The target is a 50S ribosomal protein of the L7Ae family from Mesoaciditogaceae, or possibly one domain of it. Its site combines an arginine-rich loop near the N-terminus, a short strand, parts of nearby helices and a loop near the C-terminus. The binder is a nanobody, numbered sequentially along its chain rather than by an antibody scheme.

Target sequence: MEDRDASVHGRRVQRFMKEKDEKQILGMLGFAAKTGKIVLGQKALKSYITNFQSDKILIFASDRGESVDSLIKKCKSNNVPFVKLNCDKKTIGKAVGKAEVSAVGIIESTFVSGIKKIIYDDSTGGI

Starting nanobody: QVQLQESGGGLVQAGGSLRLSCAASGRTFGILLMGWFRQAPGTEREFVAAIKWRSGTTYYADSVKGRFTISIDKAKNTVYLQMNSLKPEDTAVYYCAASEILGGEDDFEYWGQGTQVTVSS

In silico complex, binder last:
Amino acid sequence: MEDRDASVHGRRVQRFMKEKDEKQILGMLGFAAKTGKIVLGQKALKSYITNFQSDKILIFASDRGESVDSLIKKCKSNNVPFVKLNCDKKTIGKAVGKAEVSAVGIIESTFVSGIKKIIYDDSTGGI
Amino acid sequence: QVQLQESGGGLVQAGGSLRLSCAASGRTFGILLMGWFRQAPGTEREFVAAIKWRSGTTYYADSVKGRFTISIDKAKNTVYLQMNSLKPEDTAVYYCAASEILGGEDDFEYWGQGTQVTVSS
Repeated sequence: MEDRDASVHGRRVQRFMKEKDEKQILGMLGFAAKTGKIVLGQKALKSYITNFQSDKILIFASDRGESVDSLIKKCKSNNVPFVKLNCDKKTIGKAVGKAEVSAVGIIESTFVSGIKKIIYDDSTGGI
Repeated sequence: QVQLQESGGGLVQAGGSLRLSCAASGRTFGILLMGWFRQAPGTEREFVAAIKWRSGTTYYADSVKGRFTISIDKAKNTVYLQMNSLKPEDTAVYYCAASEILGGEDDFEYWGQGTQVTVSS
């Protein structure tokens, strides 16, 4: 429901990530999940943020909540990159084979690099 | 943890030009987007322009396309808004904003204090 977002009544709200790019990230999450290369759960994600020694990224659903906010704050204080998708926790859950997932960590460097390339738009350089 | 400081607002005649600046400081490495919003008294804040920090990809509200240009100076951690062909309806407080999220215009997390732009007819 968009009623509290009354600023969007009758006109489009600017989005900064293409729908195709978000779908690509969800597909990569699905692959990472099938190969056991994801981290789920508040406690495991906090440890991942502070202790995992390889390239890292957290993927968040659009949903608000104290647990999501806590993880985002921890990412910022530990300089861990993250992205918040436009889709909700049910959509991320479906991509990784769960009912609902608000946040996902990635433990495979190839998937981390691929997602970073999408969110940083490095290949286009603004040209 | 990210501080934004706008400058460059003021009074200008219709048809004139003005350049706004916004310097970012603090923990800026996670910033993905910087942008400008504006709010006139009695109205909702509206999106004006945004730029992806790393790629330089730009976005503009329809009301300002062709008149306003957003740009960055990465060395100074500064974003600019060049406003040309100004109209009285551009009169507003202009806010610099930054985000570590690529969602939409409602996802900007960091805000400056605003700078007044007044366009006289």

All structures and binding outcomes here are computed predictions, not measurements. Each variant is compared with the parent sequence, meaning the best design so far.

What does Y59→F do in the binder's CDR2? Predicted binding is essentially unchanged, and Y59 stays. Both rings rest against target Q14 and F16, which suggests that the hydroxyl adds little in the starting design.

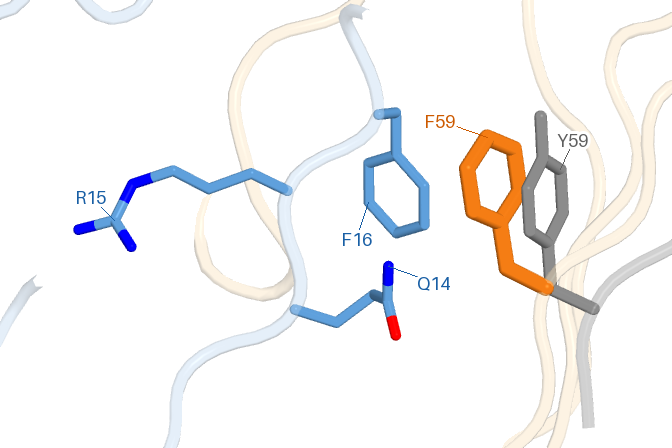
Y59→F beside target Q14, R15 and F16, with the old side chain gray, the new one orange and target residues blue. Each close-up shows one of several predicted models, with close polar atoms joined by dashes; the text goes by what most predictions agree on, which may be fewer bonds.

How does the binder fare with R54→F in CDR2 and G104→D in CDR3? Predicted binding is improved, and this variant becomes the parent sequence. F54 lies against target Y120, as the arginine did, now pairing aromatic rings. Where G104 only grazed the target, D104 packs against its V13 and R15. Binder D106 also gains a salt bridge to target R11, and binder E105 a hydrogen bond to the target's Q14 backbone. Either substitution could be responsible for the benefit.

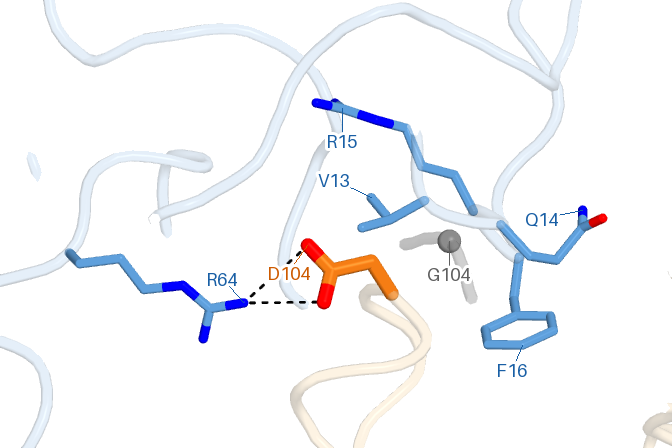
G104→D with target V13, Q14, R15, F16 and R64.

What follows from I101→P and E105→D, both in CDR3? The pair is predicted to impair binding severely. I101 spans target I72, F82 and K84, whereas proline reaches only F82. D105 keeps the salt bridge to target R11 and the hydrogen bonds to the Q14 backbone. Lost packing or a constrained backbone at 101 is therefore the likelier cause, though neither substitution is tested alone.

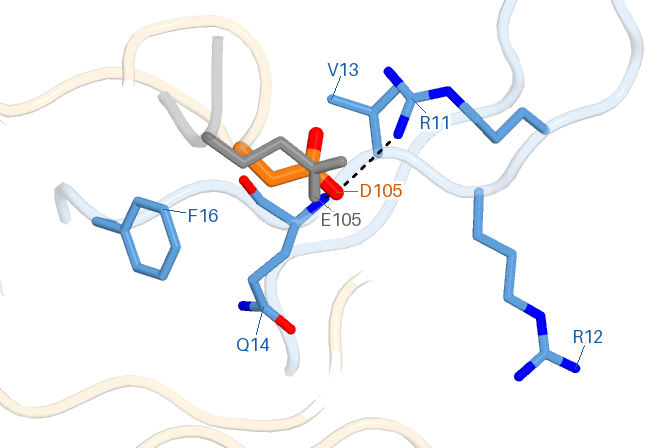
E105→D with target R11, R12, V13, Q14 and F16.

What about F54→Q in CDR2 with E105→L in CDR3? Predicted binding is reduced. Q54 still meets target Y120, but without an aromatic ring. L105 packs against target Q14 and F16, giving up the glutamate's salt bridge to R11 and its hydrogen bonds to the Q14 backbone. Binder D104 also loses hold of target V13 and R15, so a greasy residue at 105 may unsettle this stretch of CDR3.

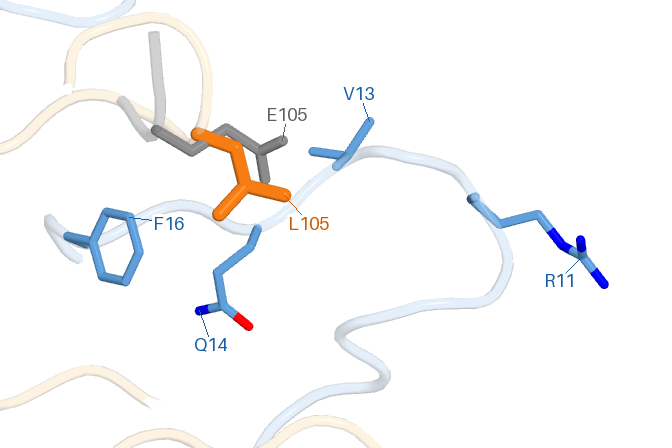
E105→L with target R11, V13, Q14 and F16.

Where do the CDR3 substitutions D106→K and F108→T lead? They are predicted to be strongly deleterious, and the variant has no reliable modelled pose. In the parent sequence, D106 pairs with target R11 and F108 packs against target F16. Reversing the charge and removing the ring could each do harm, but there are no trustworthy new contacts to inspect.

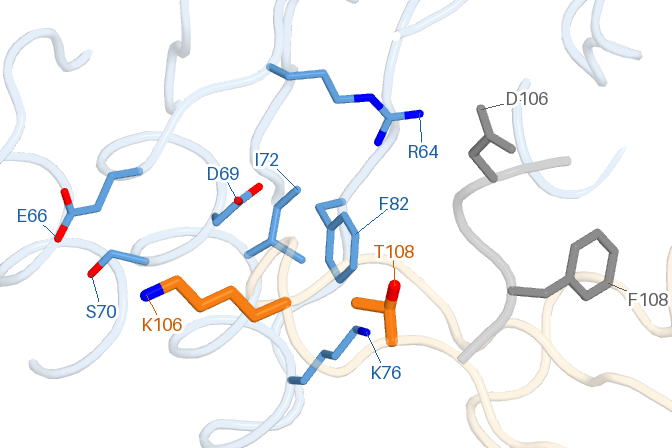
D106→K and F108→T laid onto the parent's pose, with target R64, E66, D69, K76 and F82 among the residues drawn.

What happens with I101→V and L102→W in CDR3? Predicted binding is greatly reduced, again with no dependable placement of the binder. The parent's I101 covers target I72, F82 and K84, while its L102 sits against M17 and I119. Valine is shorter and tryptophan much bulkier, so a poor fit to this largely hydrophobic surface is plausible.

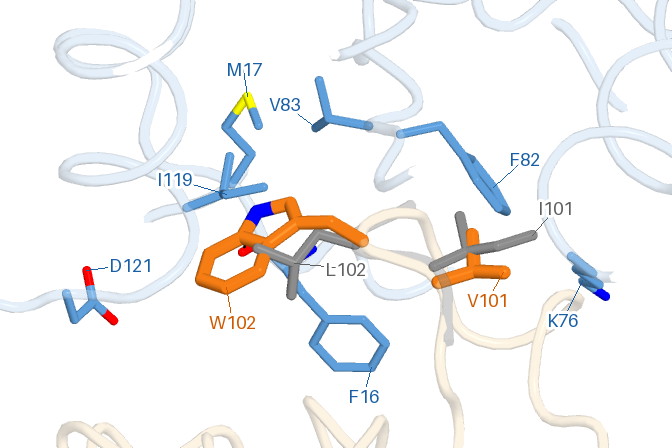
I101→V and L102→W with target F16, M17, F82, V83 and I119.

What is the effect of D104→M alone in CDR3? It is predicted to diminish binding. Methionine still packs against target V13 and R15, but salt bridges disappear around it: those from binder E105 and D106 to target R11, and from binder D107 to target K84. The longer, nonpolar side chain seems to disturb how its acidic neighbors meet the target.

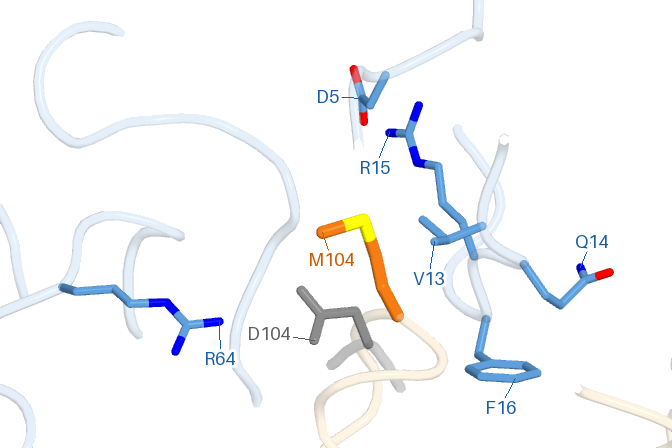
D104→M with target D5, V13, Q14, R15, F16 and R64.

And D104→T at the same position? This substitution is predicted to be neutral, and D104 is retained. Threonine keeps the contact with target V13 but not with R15. Taken with the methionine result, this suggests that a compact, polar side chain matters more here than a negative charge.

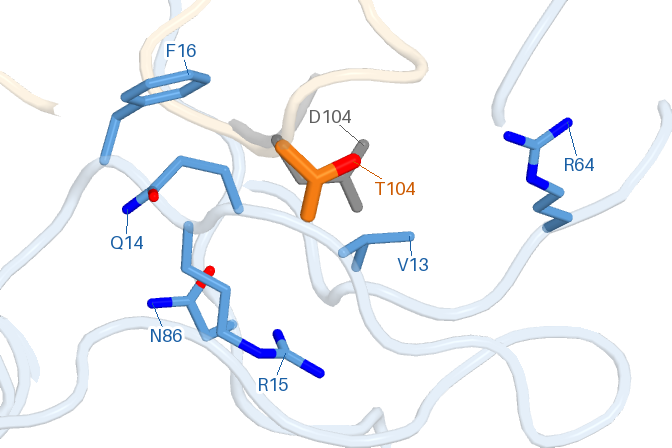
D104→T with target V13, Q14, R15, F16, R64 and N86.

What comes of L32→I in CDR1? It is predicted to boost binding, and the variant becomes the parent sequence. Both isomers pack against target Y120, so the local contact does not explain the gain. Elsewhere, binder Y59 gains a hydrogen bond to the target's F16 backbone and binder D104 a salt bridge to target K84, while binder L102 leaves target M17. Branching nearer the backbone may subtly change how the nanobody sits.

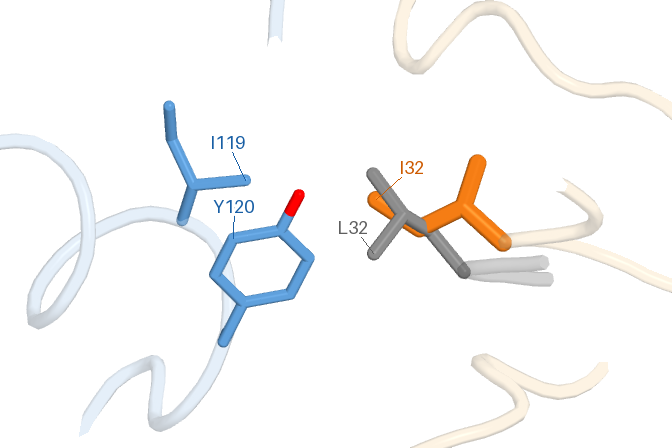
L32→I with target I119 and Y120.

How do S55→W and T57→K play out in CDR2? Together they are predicted to impair binding. S55 only brushes target Y120 and D121, whereas tryptophan packs against Y120 and D122 and hydrogen-bonds to the Y120 backbone. T57 has no stable partner, and lysine merely skims target D122 and S123. The contacts do not account for the loss, a reminder that touching more of the target need not help.

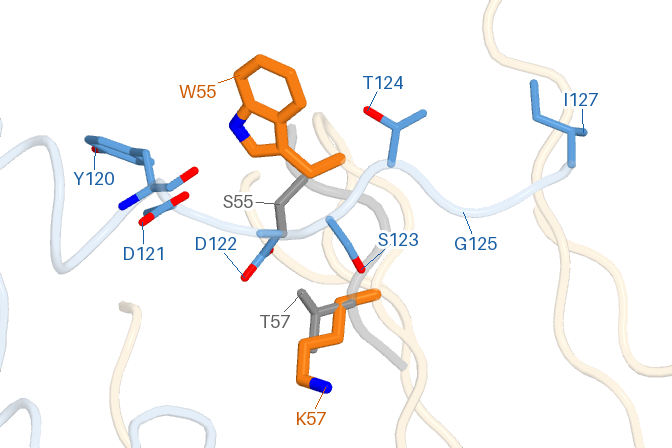
S55→W and T57→K with target Y120, D121, D122 and S123.

What do L102→Q and G103→E do in the middle of CDR3? Predicted binding is sharply reduced. L102 packs against target F16, V83 and I119 and forms a backbone hydrogen bond with K84. Glutamine keeps only I119 from that set and adds M17. E103 preserves the glycine's backbone bond to target F16, reaches S62, L85 and N86, and forms a salt bridge with K84. Meanwhile binder D104 and D107 lose contacts with that lysine. The new charge pair may simply displace existing ones, while the polar glutamine probably suits the hydrophobic patch poorly.

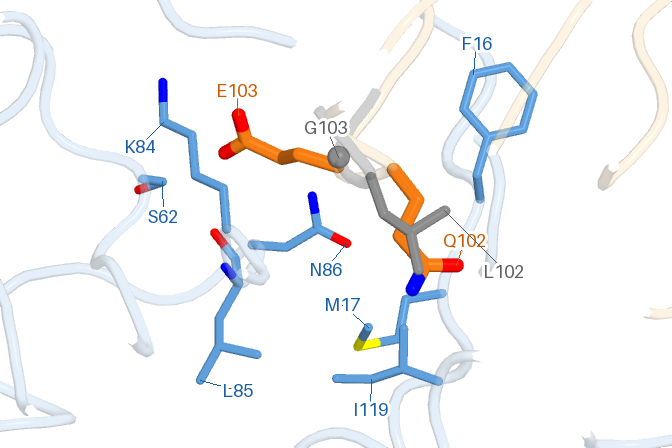
L102→Q and G103→E with target F16, M17, S62, K84, L85, N86 and I119.

What results from I32→L in CDR1 with S55→V in CDR2? The combination is predicted to be highly deleterious. L32 touches target I119 as well as Y120, and V55 settles against Y120 and D121, while binder D107 stops packing against target K84. Undoing the earlier gain at 32 probably explains part of the loss, and extra bulk at 55 may add to it.

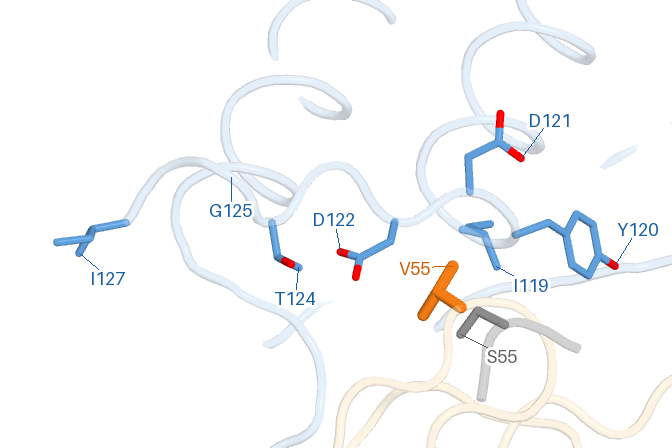
S55→V with target I119, Y120, D121 and D122.

How does Y59→L in CDR2 combine with E109→V in CDR3? This variant is predicted to diminish binding greatly, and its pose is too uncertain to interpret. The parent's Y59 lies against target Q14 and F16 and hydrogen-bonds to the F16 backbone, while its E109 forms a salt bridge with target K76. Leucine lacks the ring that phenylalanine preserved, and valine lacks the charge, so either could be at fault.

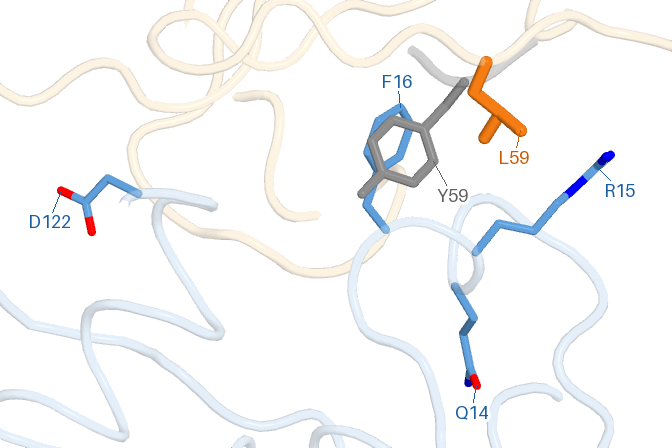
Y59→L with target Q14, R15, F16 and D122.

What if I32→L in CDR1 is paired with I101→V in CDR3? Predicted binding is much reduced. L32 again meets target I119 and Y120. V101 keeps target F82 and touches K84 but no longer reaches I72, and binder D104 and D107 lose contacts with K84. Some of the cost probably comes from position 32, though the result also fits a need for isoleucine's reach at 101.

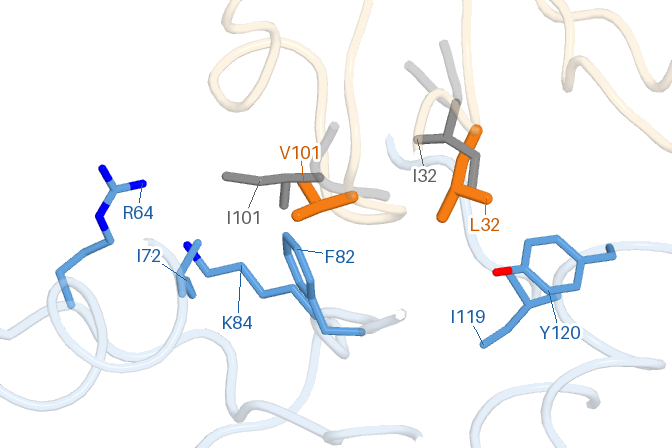
I32→L and I101→V with target R64, I72, F82, K84, I119 and Y120.

What is the outcome of L33→I in CDR1 with S55→G in CDR2? They are predicted to improve binding, and both are carried forward. I33 packs against target F16, as leucine did. G55 lies only lightly against target D121 and D122, and binder K52 loses its hydrogen bond to the target's F16 backbone. These contacts offer no clear explanation. Glycine may ease the CDR2 turn, or isoleucine may fit better beside F16.

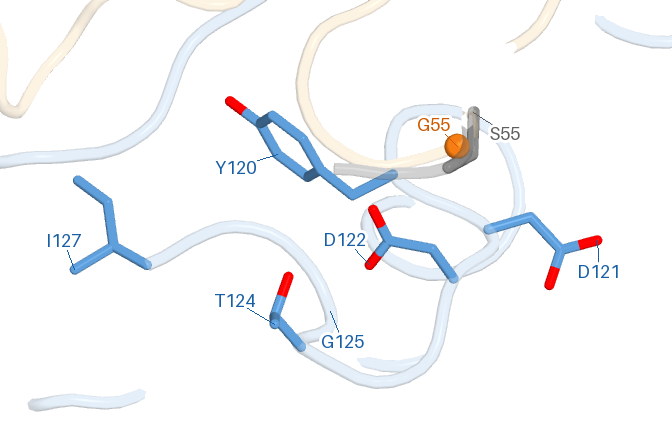
S55→G with target Y120, D121, D122, T124, G125 and I127.

This variant is the best overall, carrying L32→I, L33→I, R54→F, S55→G and G104→D. Its predicted binding is greatly improved over the start, and its interface is modelled with confidence.

Final nanobody: QVQLQESGGGLVQAGGSLRLSCAASGRTFGIIIMGWFRQAPGTEREFVAAIKWFGGTTYYADSVKGRFTISIDKAKNTVYLQMNSLKPEDTAVYYCAASEILGDEDDFEYWGQGTQVTVSS

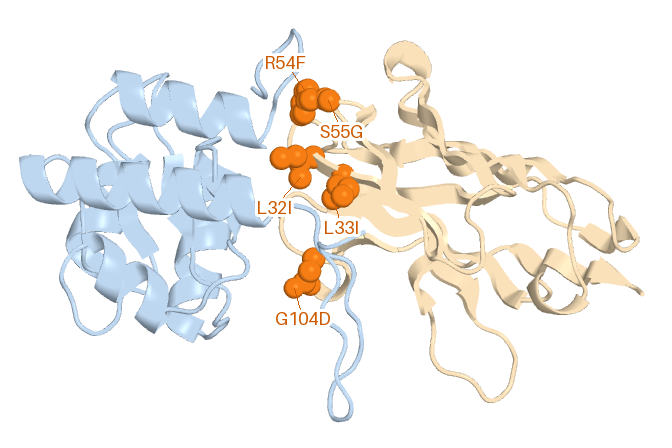
The final complex, with the target pale blue, the binder pale orange and side chains that differ from the start as orange spheres.

The predictions favor a binder that surrounds target F16 with hydrophobic and aromatic side chains, here I33, F47, A50, Y59 and F108, while G103 bonds to its backbone. Target I72, F82, V83 and I119 are well served by binder I101 and L102. Near target Y120, the favored arrangement is isoleucine at binder position 32, phenylalanine at 54 and a very small residue at 55. The target's basic residues call for an acidic CDR3: E105 and D106 pair with R11, D104 and D107 with K84, D107 also with R64, and E109 with K76. Position 104 appears to need a compact polar residue rather than a charge as such.

The predictions disfavor methionine at binder position 104 and leucine at 32. With less certainty, because these substitutions come in pairs, they also argue against reshaping 101 to 103, adding bulk at 55, losing the rings at 59 and 108, and removing the acids that face target R11 and K76.